Client: The target is a chemosensory protein from Phthiraptera, with this sequence: MALKDKRYLQRQLKCTLGEAPCDPVGRRLRTLAPLVVRGSCPQCTPQETRQIQKVLLHMQRNFPKEWAKIVRTYQ

The starting binder is: GPPPPPPISPPVLKIVLNVAILVAAFYAKEEKKKLKKGSEEIKEEIIEEALDLAEKIAEEVVEELEKEQQ

Modelled complex:
Amino acid sequence: MALKDKRYLQRQLKCTLGEAPCDPVGRRLRTLAPLVVRGSCPQCTPQETRQIQKVLLHMQRNFPKEWAKIVRTYQ
Amino acid sequence: GPPPPPPISPPVLKIVLNVAILVAAFYAKEEKKKLKKGSEEIKEEIIEEALDLAEKIAEEVVEELEKEQQ
């Protein structure tokens, strides 16, 4: 996963905004969004599940307005 | 001493990517609304700002996950 690859991030961002076509990764990210906001990962280990919960907590603490709207969008 | 933390697994990395992109997209859409008097398309400056936000979020989250070892 190329989290530090700015060109990759830009492609995924533009796909999410509807400004560029989505590749298979982008389409999967769109379908995963409702699961992400609920913290749902049925195939994850207990350690992975704990890490996901920390990610969500970070978003609630540091981006509360943004995260609340995202949650309402993808409930 | 304690063993090094395990690498962040692919399913968790996908979640980190997703949250970073979702917040960045939210930012870009909100900035677009502030410019409704101009173009409806999202300016490249706003895209660049949103990308910087996505990178920042991803870095912050990865750092928090790597602290998990204790």
């Amino acid at each position: 996963m190329a989290l530090k690859d700015k060109r990759y991030l830009q492609r995924q961002l533009k796909c999410t905004l509807g400004e560029a076509p989505c590749d298979p990764v982008g389409r999967r990210l769109r379908t995963l969004a409702p699961l992400v906001v609920r913290g749902s990962c049925p195939q994850c280990t207990p350690q992975e599940t704990r890490q996901i919960q920390k990610v969500l907590l970070h978003m609630q603490r540091n981006f509360p307005k943004e995260w609340a709207k995202i949650v309402r969008t993808y409930q | 001493g304690p063993p090094p933390p395990p690498p962040i697994s692919p399913p968790v990395l996908k979640i980190v990517l997703n949250v970073a992109i979702l917040v960045a997209a939210f930012y870009a859409k909100e900035e677009k609304k502030k410019l409704k008097k101009g173009s409806e398309e999202i300016k490249e400056e706003i895209i660049e700002e949103a990308l910087d936000l996505a990178e920042k979020i991803a870095e912050e989250v990865v750092e928090e996950l790597e602290k998990e070892q204790q």

Consultant: All structures and binding outcomes here are predictions, with no experiment behind them.

Client: What does I21V, in the binder's first helix, do?

Consultant: It is about level by the score and is not kept. I21 rests against target Q12, L13 and T16. Valine loses L13 but keeps the others, so a slightly smaller side chain seems tolerable.

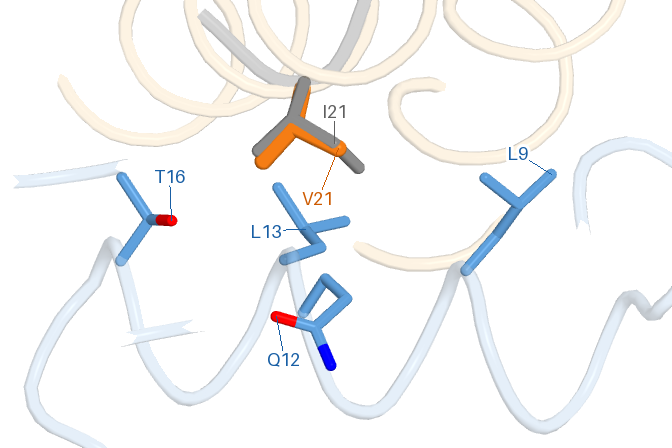
I21V beside target L9, Q12, L13 and T16, with the old side chain gray, the new one orange and target residues blue. Each close-up shows one of several predicted models, with close polar atoms joined by dashes; some don't hold up in repeat predictions, and the text doesn't count them.

Client: And A28S, A50Q and D52E together?

Consultant: That candidate is a far poorer predicted binder, with no reliable placement on the target. The alanines lie against or near target L17 and L13, and D52 forms a salt bridge with target K6. Polar groups may suit those leucines badly, but no substitution is isolated.

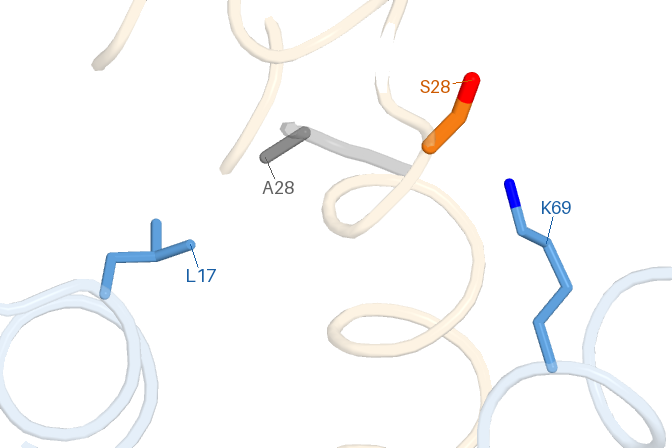
A28S laid onto the earlier pose, near target L17 and K69.

Client: What about V23Y, I42F and L51H?

Consultant: They are expected to hurt greatly, and the binding geometry becomes uncertain. V23 nestles against target M59, E66 and I70, I42 against target L17 and E19, and L51 against target L9, Q10 and L13. Rings may not fit where these aliphatic side chains sit.

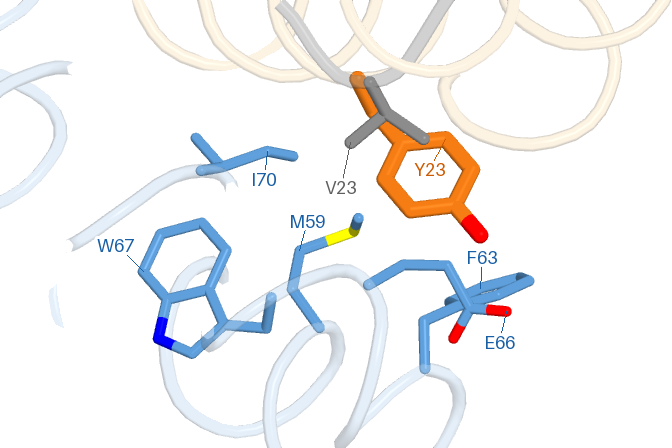
V23Y among target M59, F63, E66, W67 and I70.

Client: How do L13T, N18Y and A24F fare?

Consultant: The candidate is far inferior by the score and cannot be placed reliably. Binder L13 and A24 only graze the target, whereas N18 hydrogen-bonds to the backbone of target L29. Two new aromatics could crowd the first helix's contact surface.

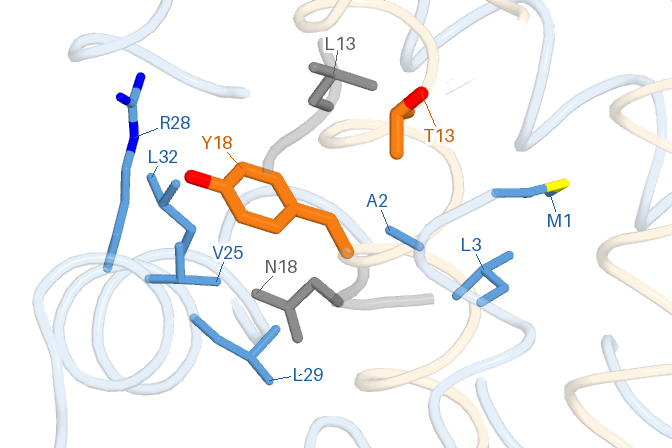
N18Y and L13T near target M1, L3, R28 and L29.

Client: Suppose we take P6I, I15T and E48D.

Consultant: They are expected to make little difference, so the working design stays. Binder positions 6 and 48 lose only marginal contacts. T15 keeps target I52 but loses V36, and the binder's N18 hydrogen bond also disappears, without evident net cost.

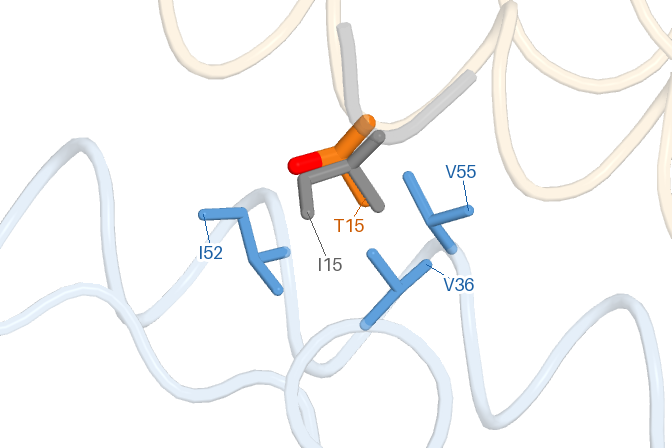
I15T beside target V36, I52 and V55.

Client: What of P6L, V23Y and A24Y?

Consultant: This is a much poorer predicted binder, lacking a trustworthy pose. P6 is a peripheral loop residue, so I suspect the adjacent tyrosines: one replaces a valine lying against target M59 and I70, the other an alanine near target L13.

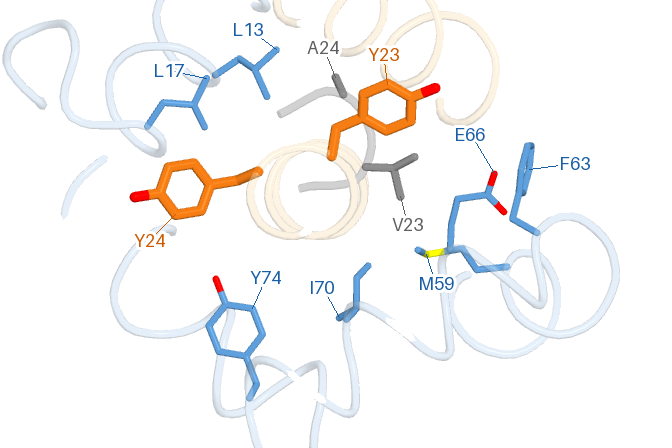
V23Y and A24Y near target L13, L17, M59 and I70.

Client: And I21F, L22I and E48Y?

Consultant: They are expected to hurt badly, leaving no dependable complex. Binder L22 fits against target A33, I70 and Y74. Moving its branch point or enlarging neighboring I21 may spoil the fit, while binder E48 has little contact to lose.

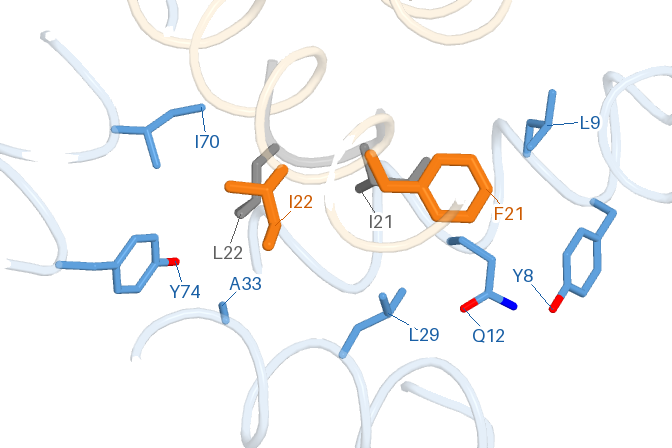
I21F and L22I among target Q12, L29, A33, I70 and Y74.

Client: How about P11W, L51W and E60L?

Consultant: By the score, that is far inferior, and its placement is unresolved. Leucine cannot make E60's hydrogen bond to target H58. The tryptophans may also be too large, at position 11 near target C44 and at 51 against target L9, Q10 and L13.

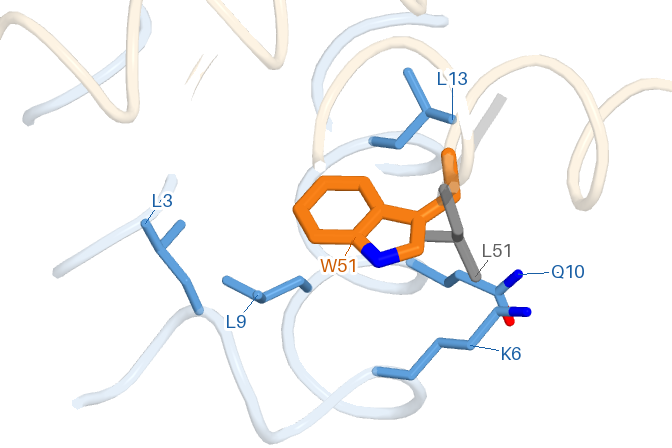
L51W beside target K6, L9, Q10 and L13.

Client: What does A24P do alone?

Consultant: It makes a far poorer predicted binder, with no convincing pose. A24 merely brushes target L13, so lost contact explains little. Proline lacks the backbone hydrogen that a helix needs and probably distorts the first helix.

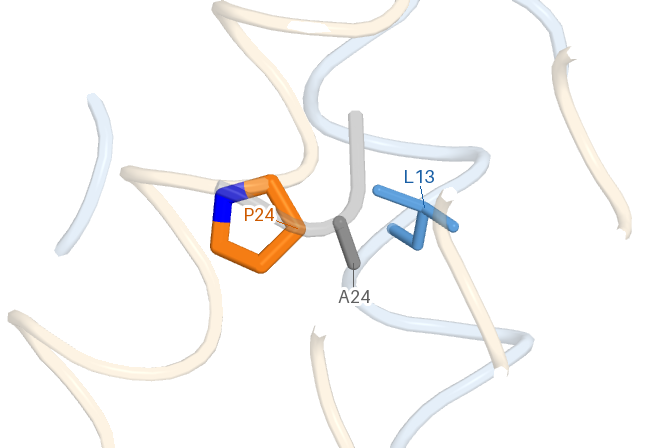
A24P next to target L13.

Client: And L51V, in the second helix?

Consultant: It is superior by the score and becomes the working design. Leucine contacts target L9, Q10 and L13, while valine contacts K6 and Q10. A smaller nonpolar side chain may let the helix settle more comfortably, though the contacts alone don't establish that.

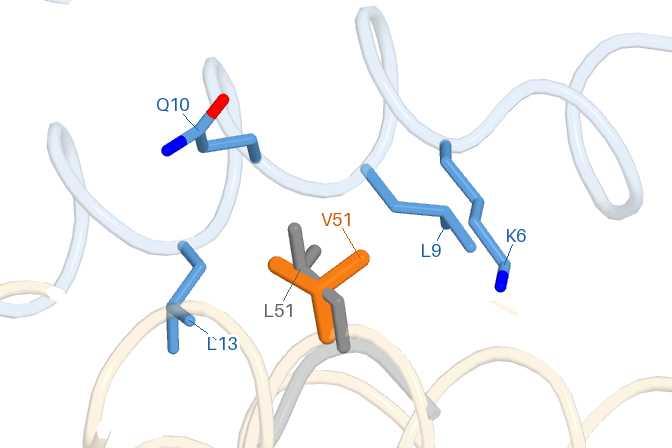
L51V beside target K6, L9, Q10 and L13.

Client: What happens with I47R, E55N and L65Y?

Consultant: They are expected to hurt severely. R47 pairs with target E19 but sits near positively charged target K14. N55 gives up the salt bridge to target K6, and Y65 loses target V55. The binder also shifts, breaking S9's hydrogen bond to target E48, so several causes are plausible.

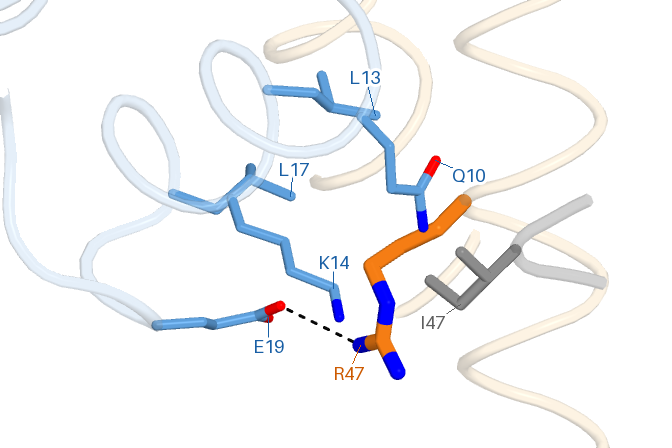
I47R among target Q10, L13, K14 and E19.

Client: What about S9A, L13F and A24S?

Consultant: The result is far inferior by the score. F13 gains contact with target L3, and S24 remains marginal. Alanine removes the hydrogen bond from loop residue S9 to target E48, a possible cause, though not an isolated one.

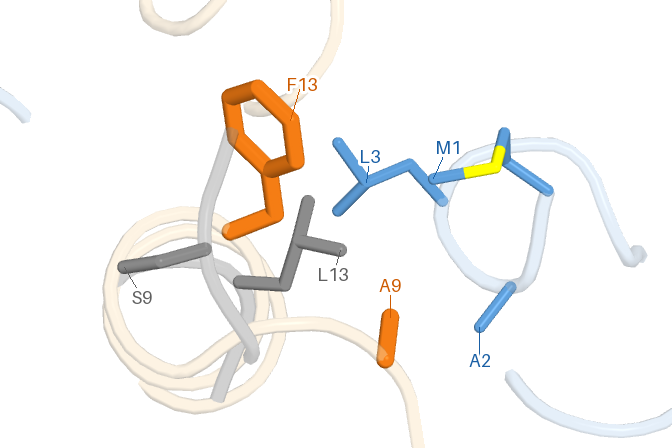
S9A and L13F with target M1, A2 and L3, the old binder laid onto the new pose.

Client: And N18E, D52E and L65I?

Consultant: That is a poorer predicted binder. E18 trades the hydrogen bond to target L29 for a salt bridge with target R28. E52 loses the bridge to target K6 despite keeping its charge, and I65 loses target V55. The new pairing apparently cannot compensate.

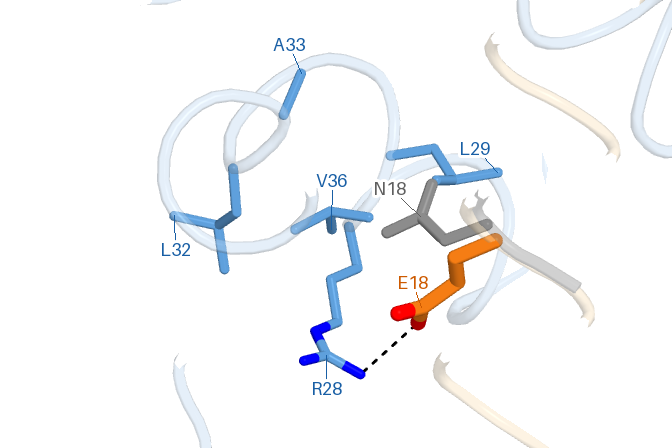
N18E near target R28, L29 and V36.

Client: How do K29I, V61Q and E64T compare?

Consultant: They are expected to hurt considerably, and no reliable arrangement emerges. K29 lies against target L17, V61 against target V55 and H58, and E64 bonds with target H58 and R61. Making position 61 polar and removing the charge at 64 could loosen the second helix's end.

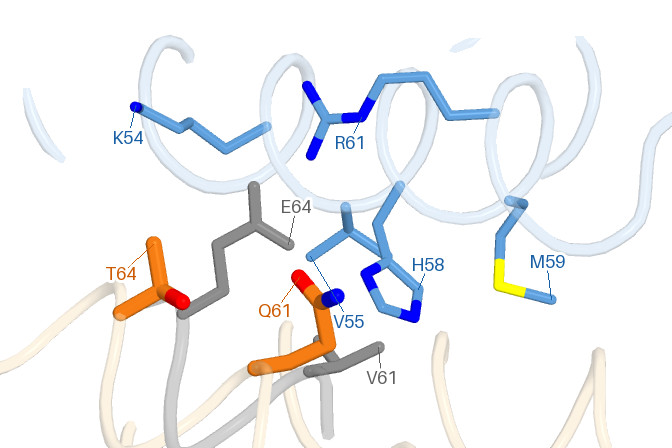
V61Q and E64T laid onto the earlier pose, near target V55, H58 and R61.

Client: What of N18M, V51D and L65T?

Consultant: This candidate is much inferior by the score, its position uncertain. Methionine cannot reproduce N18's hydrogen bond. The other two put polar groups at packing sites, which may be costly even with target K6 near the new aspartate.

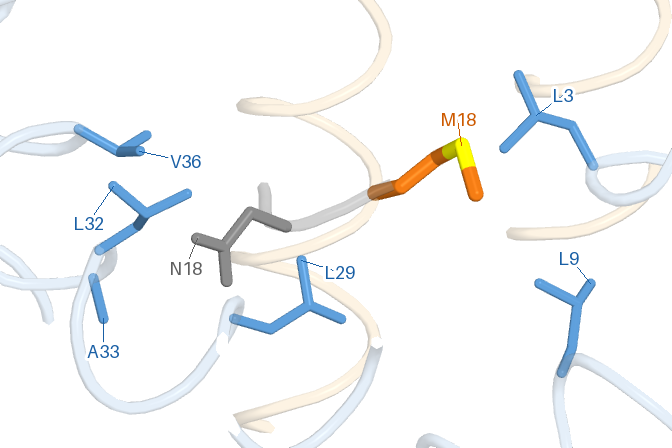
N18M laid onto the earlier pose, near target L29, A33 and V36.

Client: And L13F, I21L and A54R?

Consultant: They give a far poorer predicted binder with no credible pose. A54 just reaches target L9, so a long, charged arginine may lack room. Reshaping I21 against target Q12, L13 and T16, or adding a ring near target L3, could also contribute.

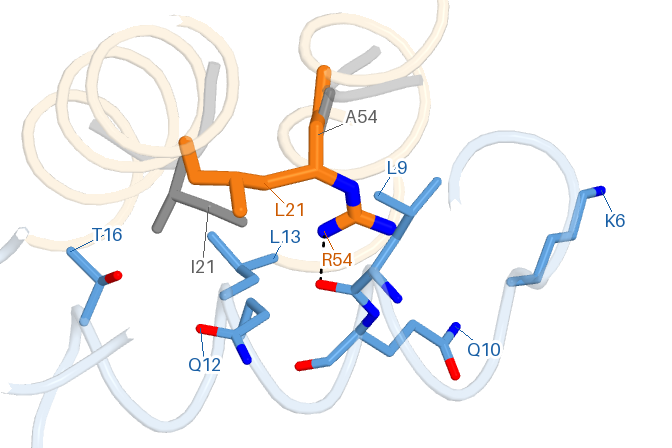
I21L and A54R near target L9, Q12, L13 and T16.

Client: What does N18F do by itself?

Consultant: It is expected to hurt. Phenylalanine still touches target L29 but loses the backbone hydrogen bond and target V36. Since an earlier candidate loses that bond without penalty, asparagine's compact size may matter as well.

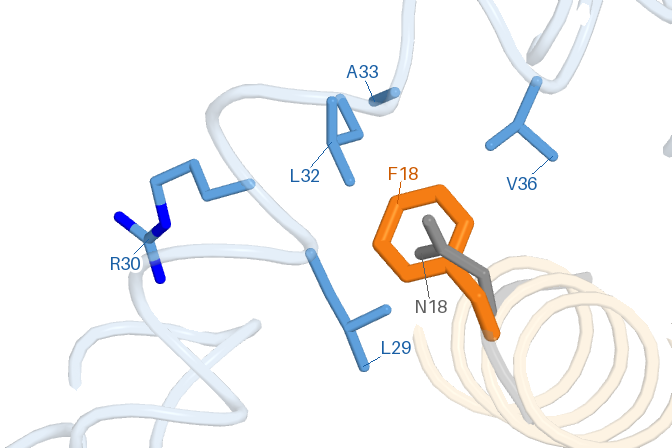
N18F beside target L29, L32, A33 and V36.

Client: How about V12L, F26E and E55Q?

Consultant: That is a better predicted binder, and all three substitutions enter the working design. L12 keeps target E48 and exchanges target Q51 for nonpolar I52. E26 retains phenylalanine's contacts with target E66, K69 and I70, and its charge may suit K69, which gains a salt bridge with binder E30. Q55 loses the salt bridge to target K6 but hydrogen-bonds to the backbone of target L3. The credit cannot be divided among them.

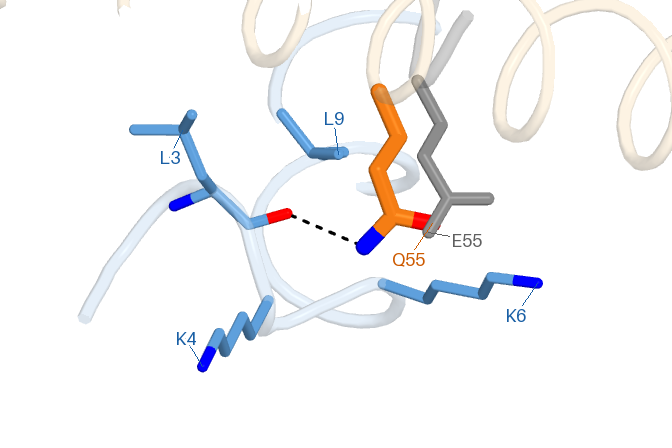
E55Q near target L3, K4, K6 and L9.

Client: Which design is best overall?

Consultant: The one carrying V12L, F26E, L51V and E55Q, a far better predicted binder than the start: GPPPPPPISPPLLKIVLNVAILVAAEYAKEEKKKLKKGSEEIKEEIIEEAVDLAQKIAEEVVEELEKEQQ

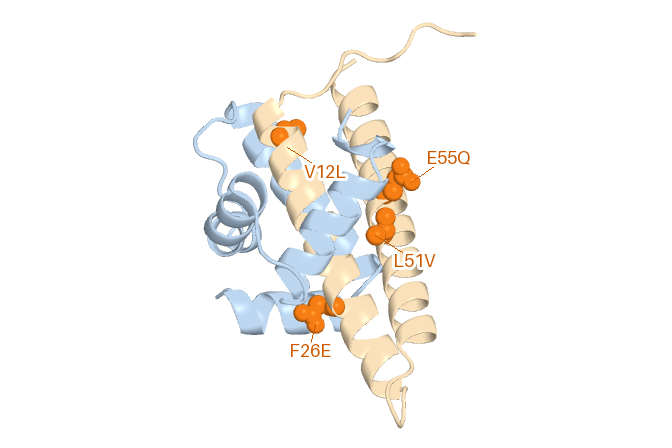
The final complex, with the target pale blue, the binder pale orange and the changed side chains as orange spheres.

Client: So what does this target want from a binder?

Consultant: The predictions favor two helices presenting modest aliphatic side chains. On the first, L12 and I15 meet target I52, while V19, L22 and V23 cover the patch formed by target M59, W67, I70 and Y74. On the second, I47 and V51 lie against target Q10, and I57, V61 and L65 run along target F63, M59 and V55. Valine at 51 is the only gain traced to a single substitution.

Around that core, they favor asparagine at 18 and serine at 9 for hydrogen bonding, and acidic residues at 30, 44, 52 and 68 facing target K69, K14, K6 and K54. Binder L12, E26 and Q55 are supported as a set.

They disfavor proline at 24 and phenylalanine at 18. Less certainly, since these come only in combinations, they disfavor rings at 21, 23, 24 and 51, polar replacements at packing positions 47, 51, 61 and 65, and losing the hydrogen bond to target E48.